The target was a C2 domain-containing protein from the fungal order Diversisporales, and the sequence used may represent just one of its domains. Its binding site spanned strands bearing both hydrophobic and charged side chains, together with neighbouring loops.

Target sequence: MTRGILSVHVVEGKNLRDLDDVGQGDPYCEVWIDSPKHKSHTDARNGTTTPVWDKMFHYNVNGQPELHIRIMDDDVFTDEVVGCATIPLDYVYKHNYKDFWVDLPDHRGRNNGKIHLVLEFNPKH

Starting nanobody (VHH): QVQLQESGGGLVQPGGSLRLSCAASGSISRFAFMGWYRQPPGKQREWVATIFDDGTTDYADSVKGRFAISRDNAKNTVYLQMNDLKPEDTAVYYCNALWGSEFSWGQGTQVTVSS

A model of the two together, with the target as the first chain:
């Protein structure tokens, strides 16, 4: 069992798919561990495929197997999914730290980009 | 890799209905999404429908209003209810899922809509 604090730094994205040919999308991230009813999110970044969010989230964890992440495009009526992934947490539970880019496949088989995540696990004894 | 197995395909008359199933070898609540693609005869595989890990859905325009995707986490199964079927819906239907950043695909199930 791994118990402690998981810190999730959502740093930036690159090569995000252009969702709106009239203009660039307004991307933001959603992040959760236990339930999609309790998502954390960044602010949206206007009109860019290379957003910098620089947002830190902290979660109490007790061995949860993965982190869920989604990139959304902020829209007036219905936000659209740009890309998503699940991140296995076994590495960061073992090594306490991971700094990486993660691919964000689009569900419709279109182009996808990446996000830069930094994960840190601070175990409790 | 998660293993996916489709079932429920068959021959159906135009205007008819079928329900496809996709059973997963592991817990589907851990996937970022599951969905359906189809490959019509002599054509490239095309996206049909997706259900995300939060239960929201998305559909290709050609099937919107006629097809409905759903999931049963207890059975580790995703369904595609296909109504008002047309000859152009004839295809091999493939289930897919995203685990981590990698796709898993099923073997496919044939749907034929013909009089």

Residues were numbered sequentially along each chain, rather than by an antibody scheme. All structures were computed and all effects came from comparing predicted interfaces, so nothing was measured. Each step applied edits to the template, meaning the best design up to that point, and was judged against it.

The first step, D54E + G100S, was predicted to be very harmful. In CDR2, Asp54 had formed salt bridges with the target's Lys39 and Arg70, while the backbone of Gly100 in CDR3 had hydrogen-bonded to the target's Thr86. The variant could not be placed reliably. A longer acid may have misplaced the charge, or serine may have disturbed the backbone pairing.

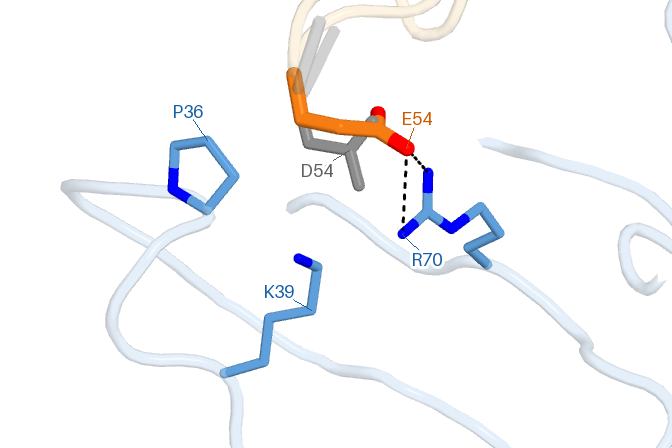
D54E is shown with the old side chain in gray, the new one in orange, and target residues Pro36, Lys39 and Arg70 in blue. Each close-up shows one of several predicted models, with close polar atoms joined by dashes; the text counts only contacts that most of the models share.

With T56Q + D58E + L98D, the modelled interaction became much weaker and the binding position uncertain. Thr56 had only grazed the target's Arg70, but Asp58, also in CDR2, had hydrogen-bonded to its His107, and Leu98 in CDR3 had rested against its Pro105. Putting a charge at that nonpolar contact was one plausible cost.

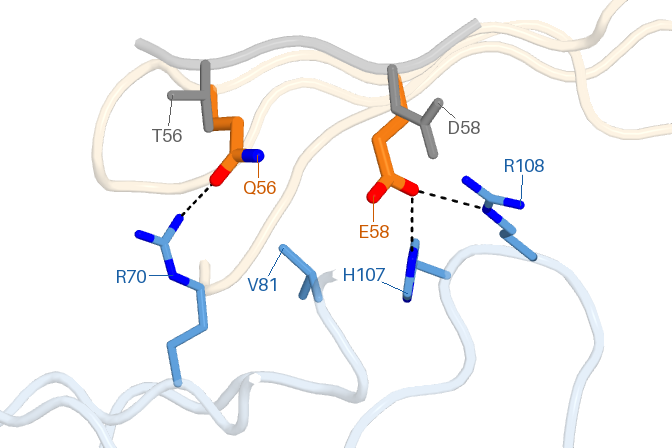
D58E and T56Q are shown with target residues Arg70, Val81, His107 and Arg108.

F33R + D53F + D58N was also predicted to be very harmful. Phe33 in CDR1 had lain against the target's Cys84 and His107, Asp53 in CDR2 against its Trp32 and His68, and Asp58 had bonded to its His107. Charge and bulk changed together, and without a dependable model no edit could be singled out.

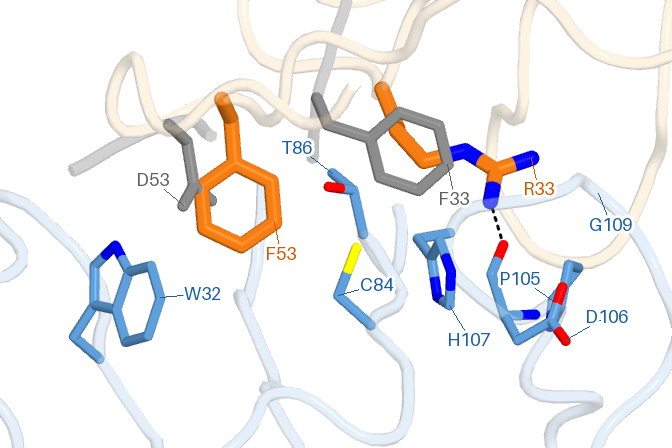
D53F and F33R are shown with target residues including Trp32, Cys84 and His107.

R30D + A32L + D53N greatly weakened the modelled interaction, leaving no credible arrangement. In CDR1, Arg30 had formed a salt bridge with the target's Glu66, which an aspartate would be expected to repel. Leucine may also have been too large where Ala32 had fitted against the target's Cys84 and Ala85, while asparagine removed the charge at binder position 53.

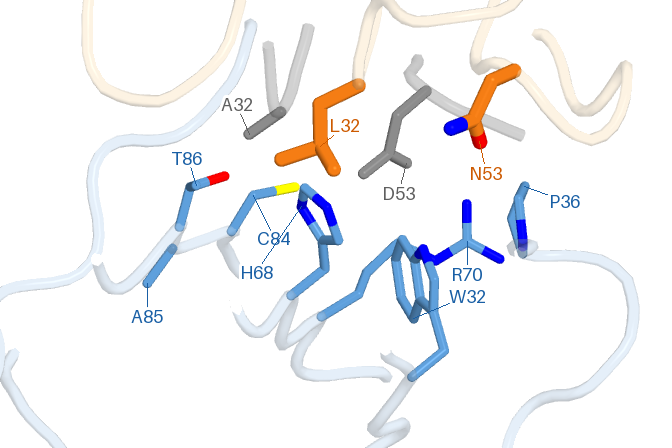
A32L and D53N are shown with target residues including Trp32, His68, Cys84 and Ala85.

For A32S + F52Y + D53Y, the prediction was again severe harm, with the complex left uncertain. Hydroxyl groups were added at two largely nonpolar contacts, that of Ala32 and that of Phe52, a CDR2 residue lying against the target's Val81, Cys84 and His107. Burying these groups may have been costly, as may fitting a large ring in place of Asp53.

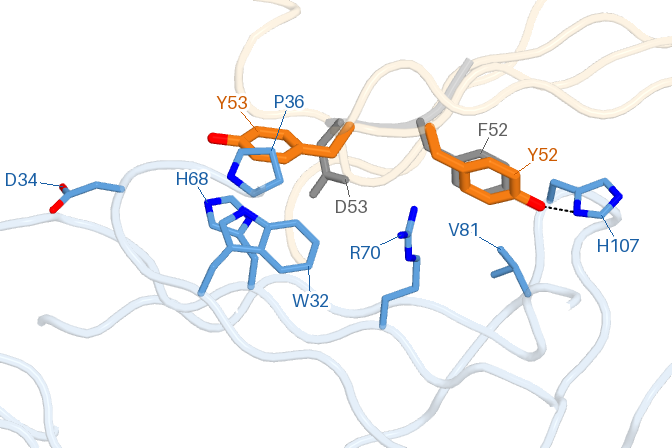
F52Y and D53Y are shown with target residues including Trp32, His68, Val81 and His107.

D53A + T56L + S101T was predicted to be helpful and became the template. Ala53 gave up the aspartate's hydrogen bond to the target's His68 and only brushed its Trp32 and Pro36. Leu56 lightly met the target's hydrophobic Met72 and Val81, and Thr101 in CDR3 lost the serine's bond to the target's Asp103 backbone. Meanwhile, the binder's Asp54 gained packing against the target's Lys39. The CDR2 loop may have settled more comfortably, although the edits' contributions could not be separated.

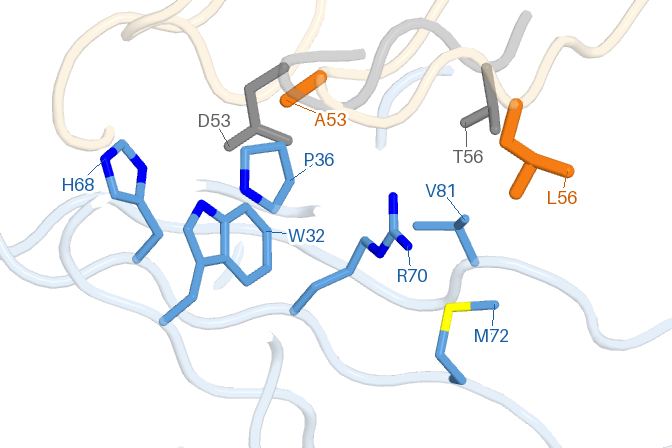
D53A and T56L are shown with target residues including Trp32, Pro36, His68, Met72 and Val81.

F52I alone made the modelled interaction far weaker, and no trustworthy complex emerged. Because isoleucine is also hydrophobic, the result suggested that shape mattered: a branched chain could not replace the flat ring spanning the target's Val81, Cys84 and His107.

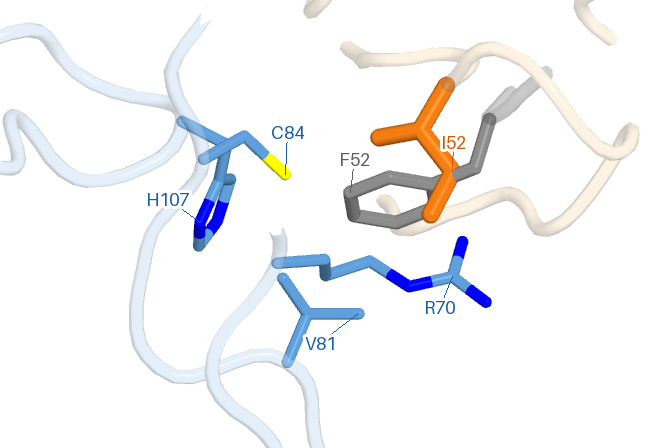
F52I is shown with target residues Arg70, Val81, Cys84 and His107.

Another single edit, D54K, was predicted to be very harmful. It put a positive charge where the aspartate had paired with the target's Lys39 and Arg70. Replacing attraction with repulsion probably explained why the nanobody could no longer be positioned with confidence.

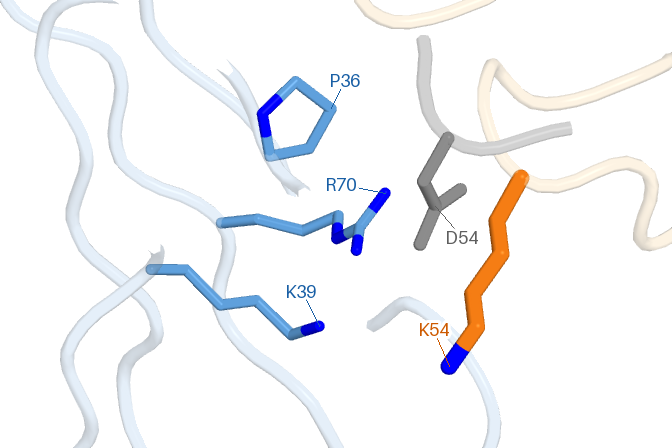
D54K is shown with target residues Pro36, Lys39 and Arg70.

Under A32Y + F103R, the modelled interaction weakened sharply and gave no reliable structure. Tyrosine demanded far more room than Ala32 had occupied against the target's Cys84. In CDR3, arginine replaced the ring that had rested on the target's Pro105, so both crowding and lost hydrophobic contact were possible causes.

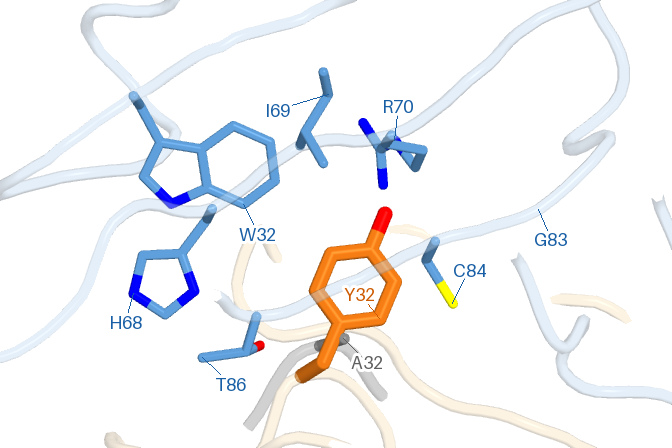
A32Y is shown with target residues including His68, Arg70, Cys84 and Thr86.

T50H + D54Y was likewise predicted to do great harm, leaving the binding mode unresolved. Histidine enlarged the CDR2 residue Thr50, which had sat against the target's His107. Tyrosine removed the charge that had engaged the target's Lys39 and Arg70, a loss that may have sufficed by itself.

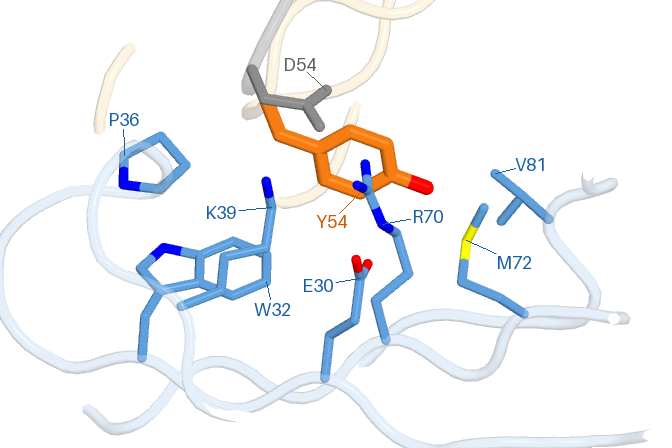
D54Y is shown, with the variant laid onto the earlier design's pose, beside target residues including Pro36, Lys39 and Arg70.

F52L + G100D produced a much weaker modelled interaction. Leu52 still reached the target's Val81 and His107 but lost Cys84, and Asp100 exchanged the backbone bonds with the target's Thr86 for contact with its Pro88. The binder's Arg30 also lost its salt bridge, while contacts around the target's His107 were reshuffled, some gained and some lost. The whole nanobody appeared to have shifted.

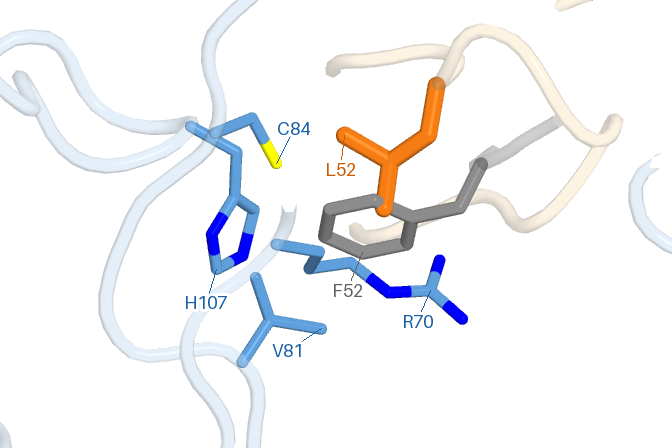
F52L is shown with target residues Arg70, Val81, Cys84 and His107.

T101V was predicted to be harmless but brought no clear gain, so the template kept threonine. Thr101 had only skimmed the target's Ala85, Val102, Asp103 and Pro105, and the similarly shaped valine made no consistent contact. The hydroxyl therefore seemed to contribute little.

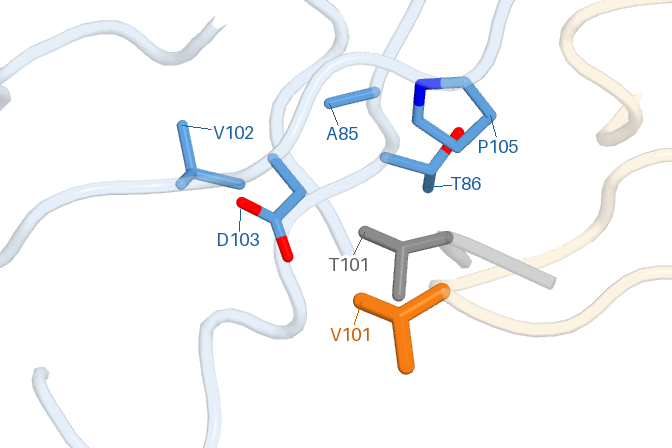
T101V is shown with target residues Ala85, Thr86, Val102, Asp103 and Pro105.

With T50I + D58Q + T101S, the modelled interaction was far weaker and its geometry uncertain. Serine at binder position 101 had been tolerated in the starting design, which cast suspicion on the other edits. Both enlarged residues that had touched the target's His107, Thr50 through packing and Asp58 through a hydrogen bond.

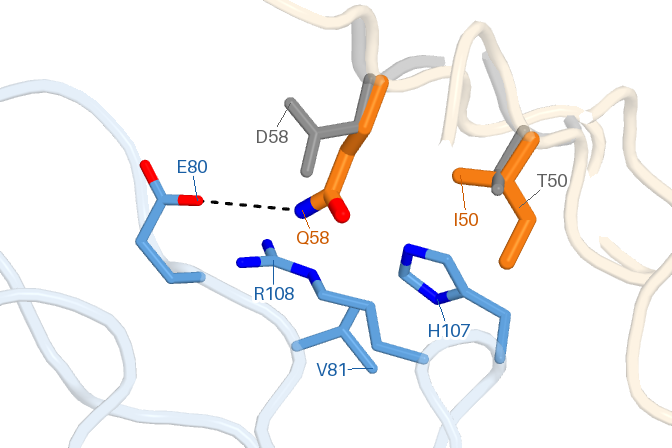
D58Q and T50I are shown with target residues Glu80, Val81, His107 and Arg108.

R30T + F52Y was predicted to be very harmful and yielded no convincing complex. Threonine could not reproduce the arginine's salt bridge with the target's Glu66, and tyrosine again added a hydroxyl to the ring beside its Val81 and Cys84. Either could have been responsible.

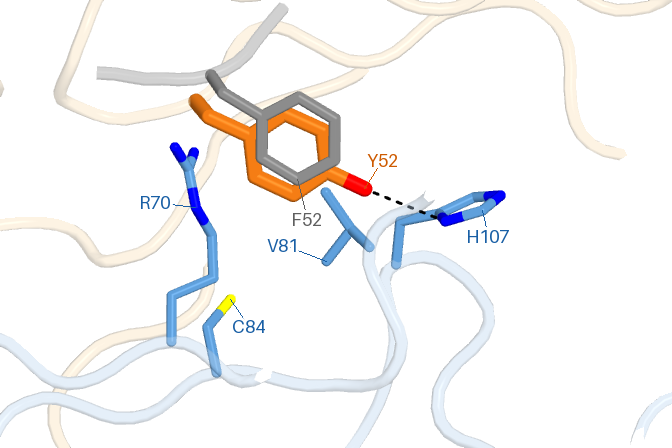
F52Y is shown with target residues Arg70, Val81, Cys84 and His107.

W99Y + E102K strengthened the modelled interaction, and both CDR3 edits entered the template. Tyr99, like the tryptophan before it, only grazed the target's Glu66 and Thr86, and neither Glu102 nor Lys102 held a lasting contact. The contacts did not explain the gain, though a change in loop shape or overall charge was conceivable.

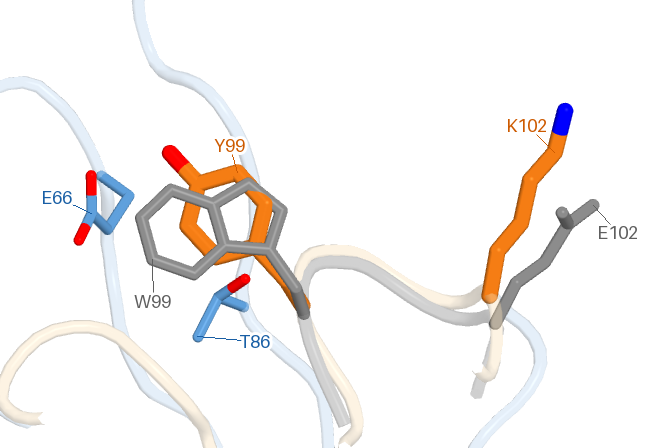
W99Y and E102K are shown with target residues Glu66 and Thr86.

For F52L + G100L, the predicted harm was large, and the nanobody had no dependable placement. The pair removed the ring lying on the target's Val81, Cys84 and His107 and added bulk where Gly100 had bonded to its Thr86. Every replacement of this glycine had fared badly, though always alongside another suspect edit.

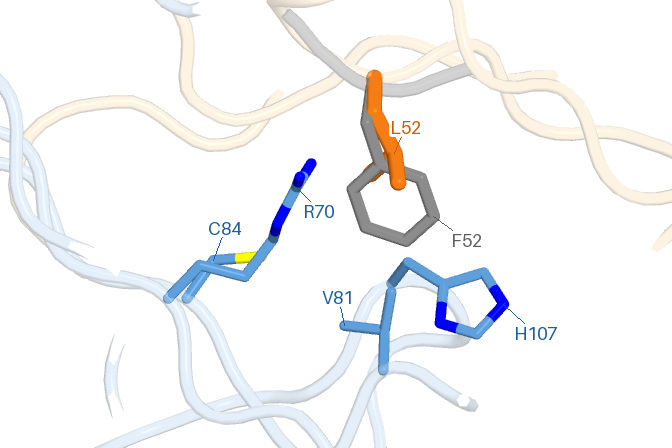
F52L is shown with target residues Arg70, Val81, Cys84 and His107.

R30G + L56P + T101G left the modelled interaction much weaker. Gly30 lost the salt bridge to the target's Glu66 and the packing against its Pro65, while Pro56 made no persistent contact. Gly101 gained a backbone hydrogen bond with the target's Thr86, but Gly100 lost part of its bonding there, and Ala32 lost contact with the target's Ala85. The new bond apparently could not offset these losses.

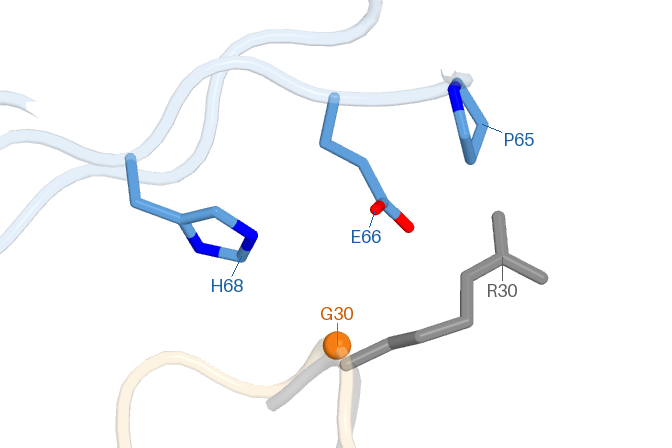
R30G is shown with target residues Pro65, Glu66 and His68.

F33A was predicted to be helpful and was carried into the template. The phenylalanine had packed against the target's Cys84 and His107, whereas alanine scarcely reached Cys84. Reduced contact could not itself explain the improvement, but the ring may have crowded a region that the binder's Phe52 also occupied.

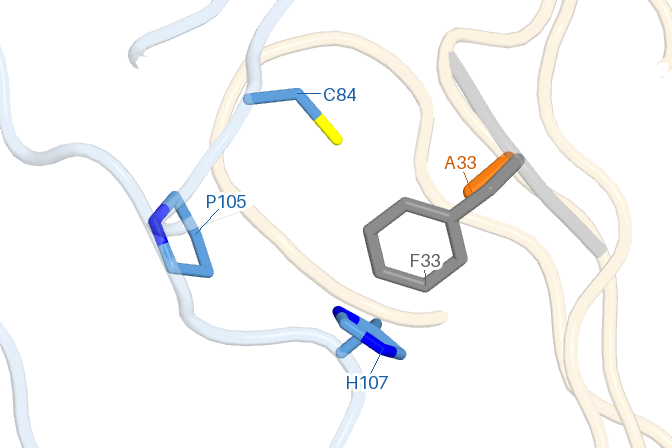
F33A is shown with target residues Cys84, Pro105 and His107.

A53Y made the modelled interaction weaker and was not retained. Tyrosine pressed against the target's Trp32, Pro36 and His68, which alanine had only brushed, and the binder's Thr101 gained contact with the target's Asp103. However, Arg30 lost its packing on the target's Pro65, as did Asp54 on its Lys39. The larger ring seemed to win local contact by displacing its neighbours.

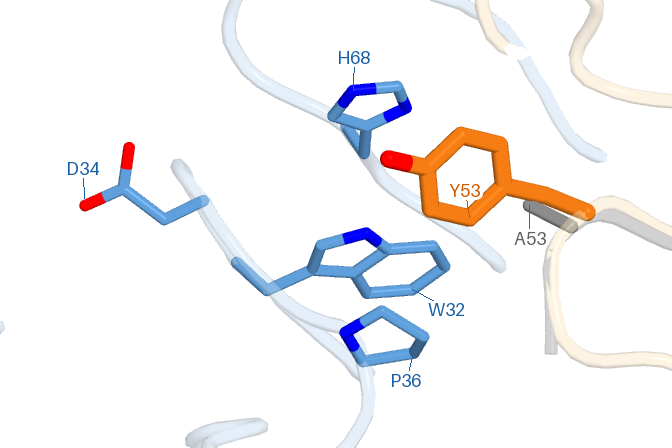
A53Y is shown with target residues Trp32, Asp34, Pro36 and His68.

The best design overall thus carried F33A + D53A + T56L + W99Y + S101T + E102K. Its modelled interaction was far stronger than that of the starting nanobody, and its interface was predicted with confidence. In this model, Tyr99 packed against and hydrogen-bonded to the target's Glu66, Thr101 rested on its Pro105, and Leu98 lay against its Cys84.

Final sequence: QVQLQESGGGLVQPGGSLRLSCAASGSISRFAAMGWYRQPPGKQREWVATIFADGLTDYADSVKGRFAISRDNAKNTVYLQMNDLKPEDTAVYYCNALYGTKFSWGQGTQVTVSS

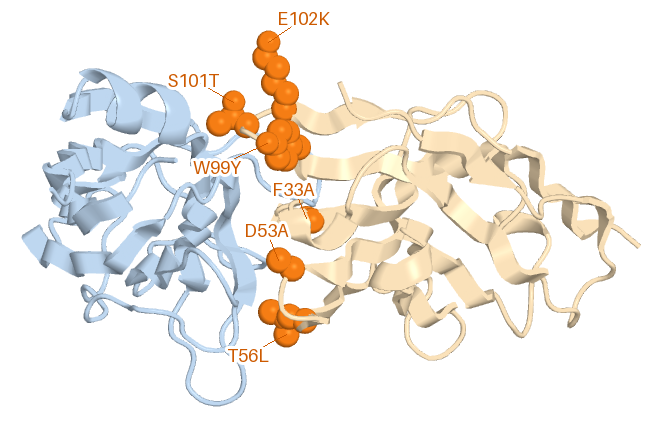
The final complex is shown with the target in pale blue, the binder in pale orange, and side chains that differ from the start as orange spheres.

Taken together, the predictions favored a binder with phenylalanine at position 52, across the target's Val81, Cys84 and His107, and aspartate at position 54, facing its Lys39 and Arg70. Single edits supported both choices. Evidence from combined edits also favored keeping Arg30 opposite the target's Glu66, a small Ala32 against its Cys84, Gly100 for backbone pairing with its Thr86, and hydrophobic residues at binder positions 98 and 103. The target's His107 loop was held by Thr50 and Asp58, together with the untested framework residues Tyr37 and Trp47.

Alanine was preferred to an aromatic ring at binder positions 33 and 53, while position 101 accepted threonine or valine. Leu56, Tyr99 and Lys102 were favored only as parts of combinations. The changes to avoid were reversing or removing the paired charges, replacing the Phe52 ring, and adding bulk where a small residue appeared to let its neighbours fit.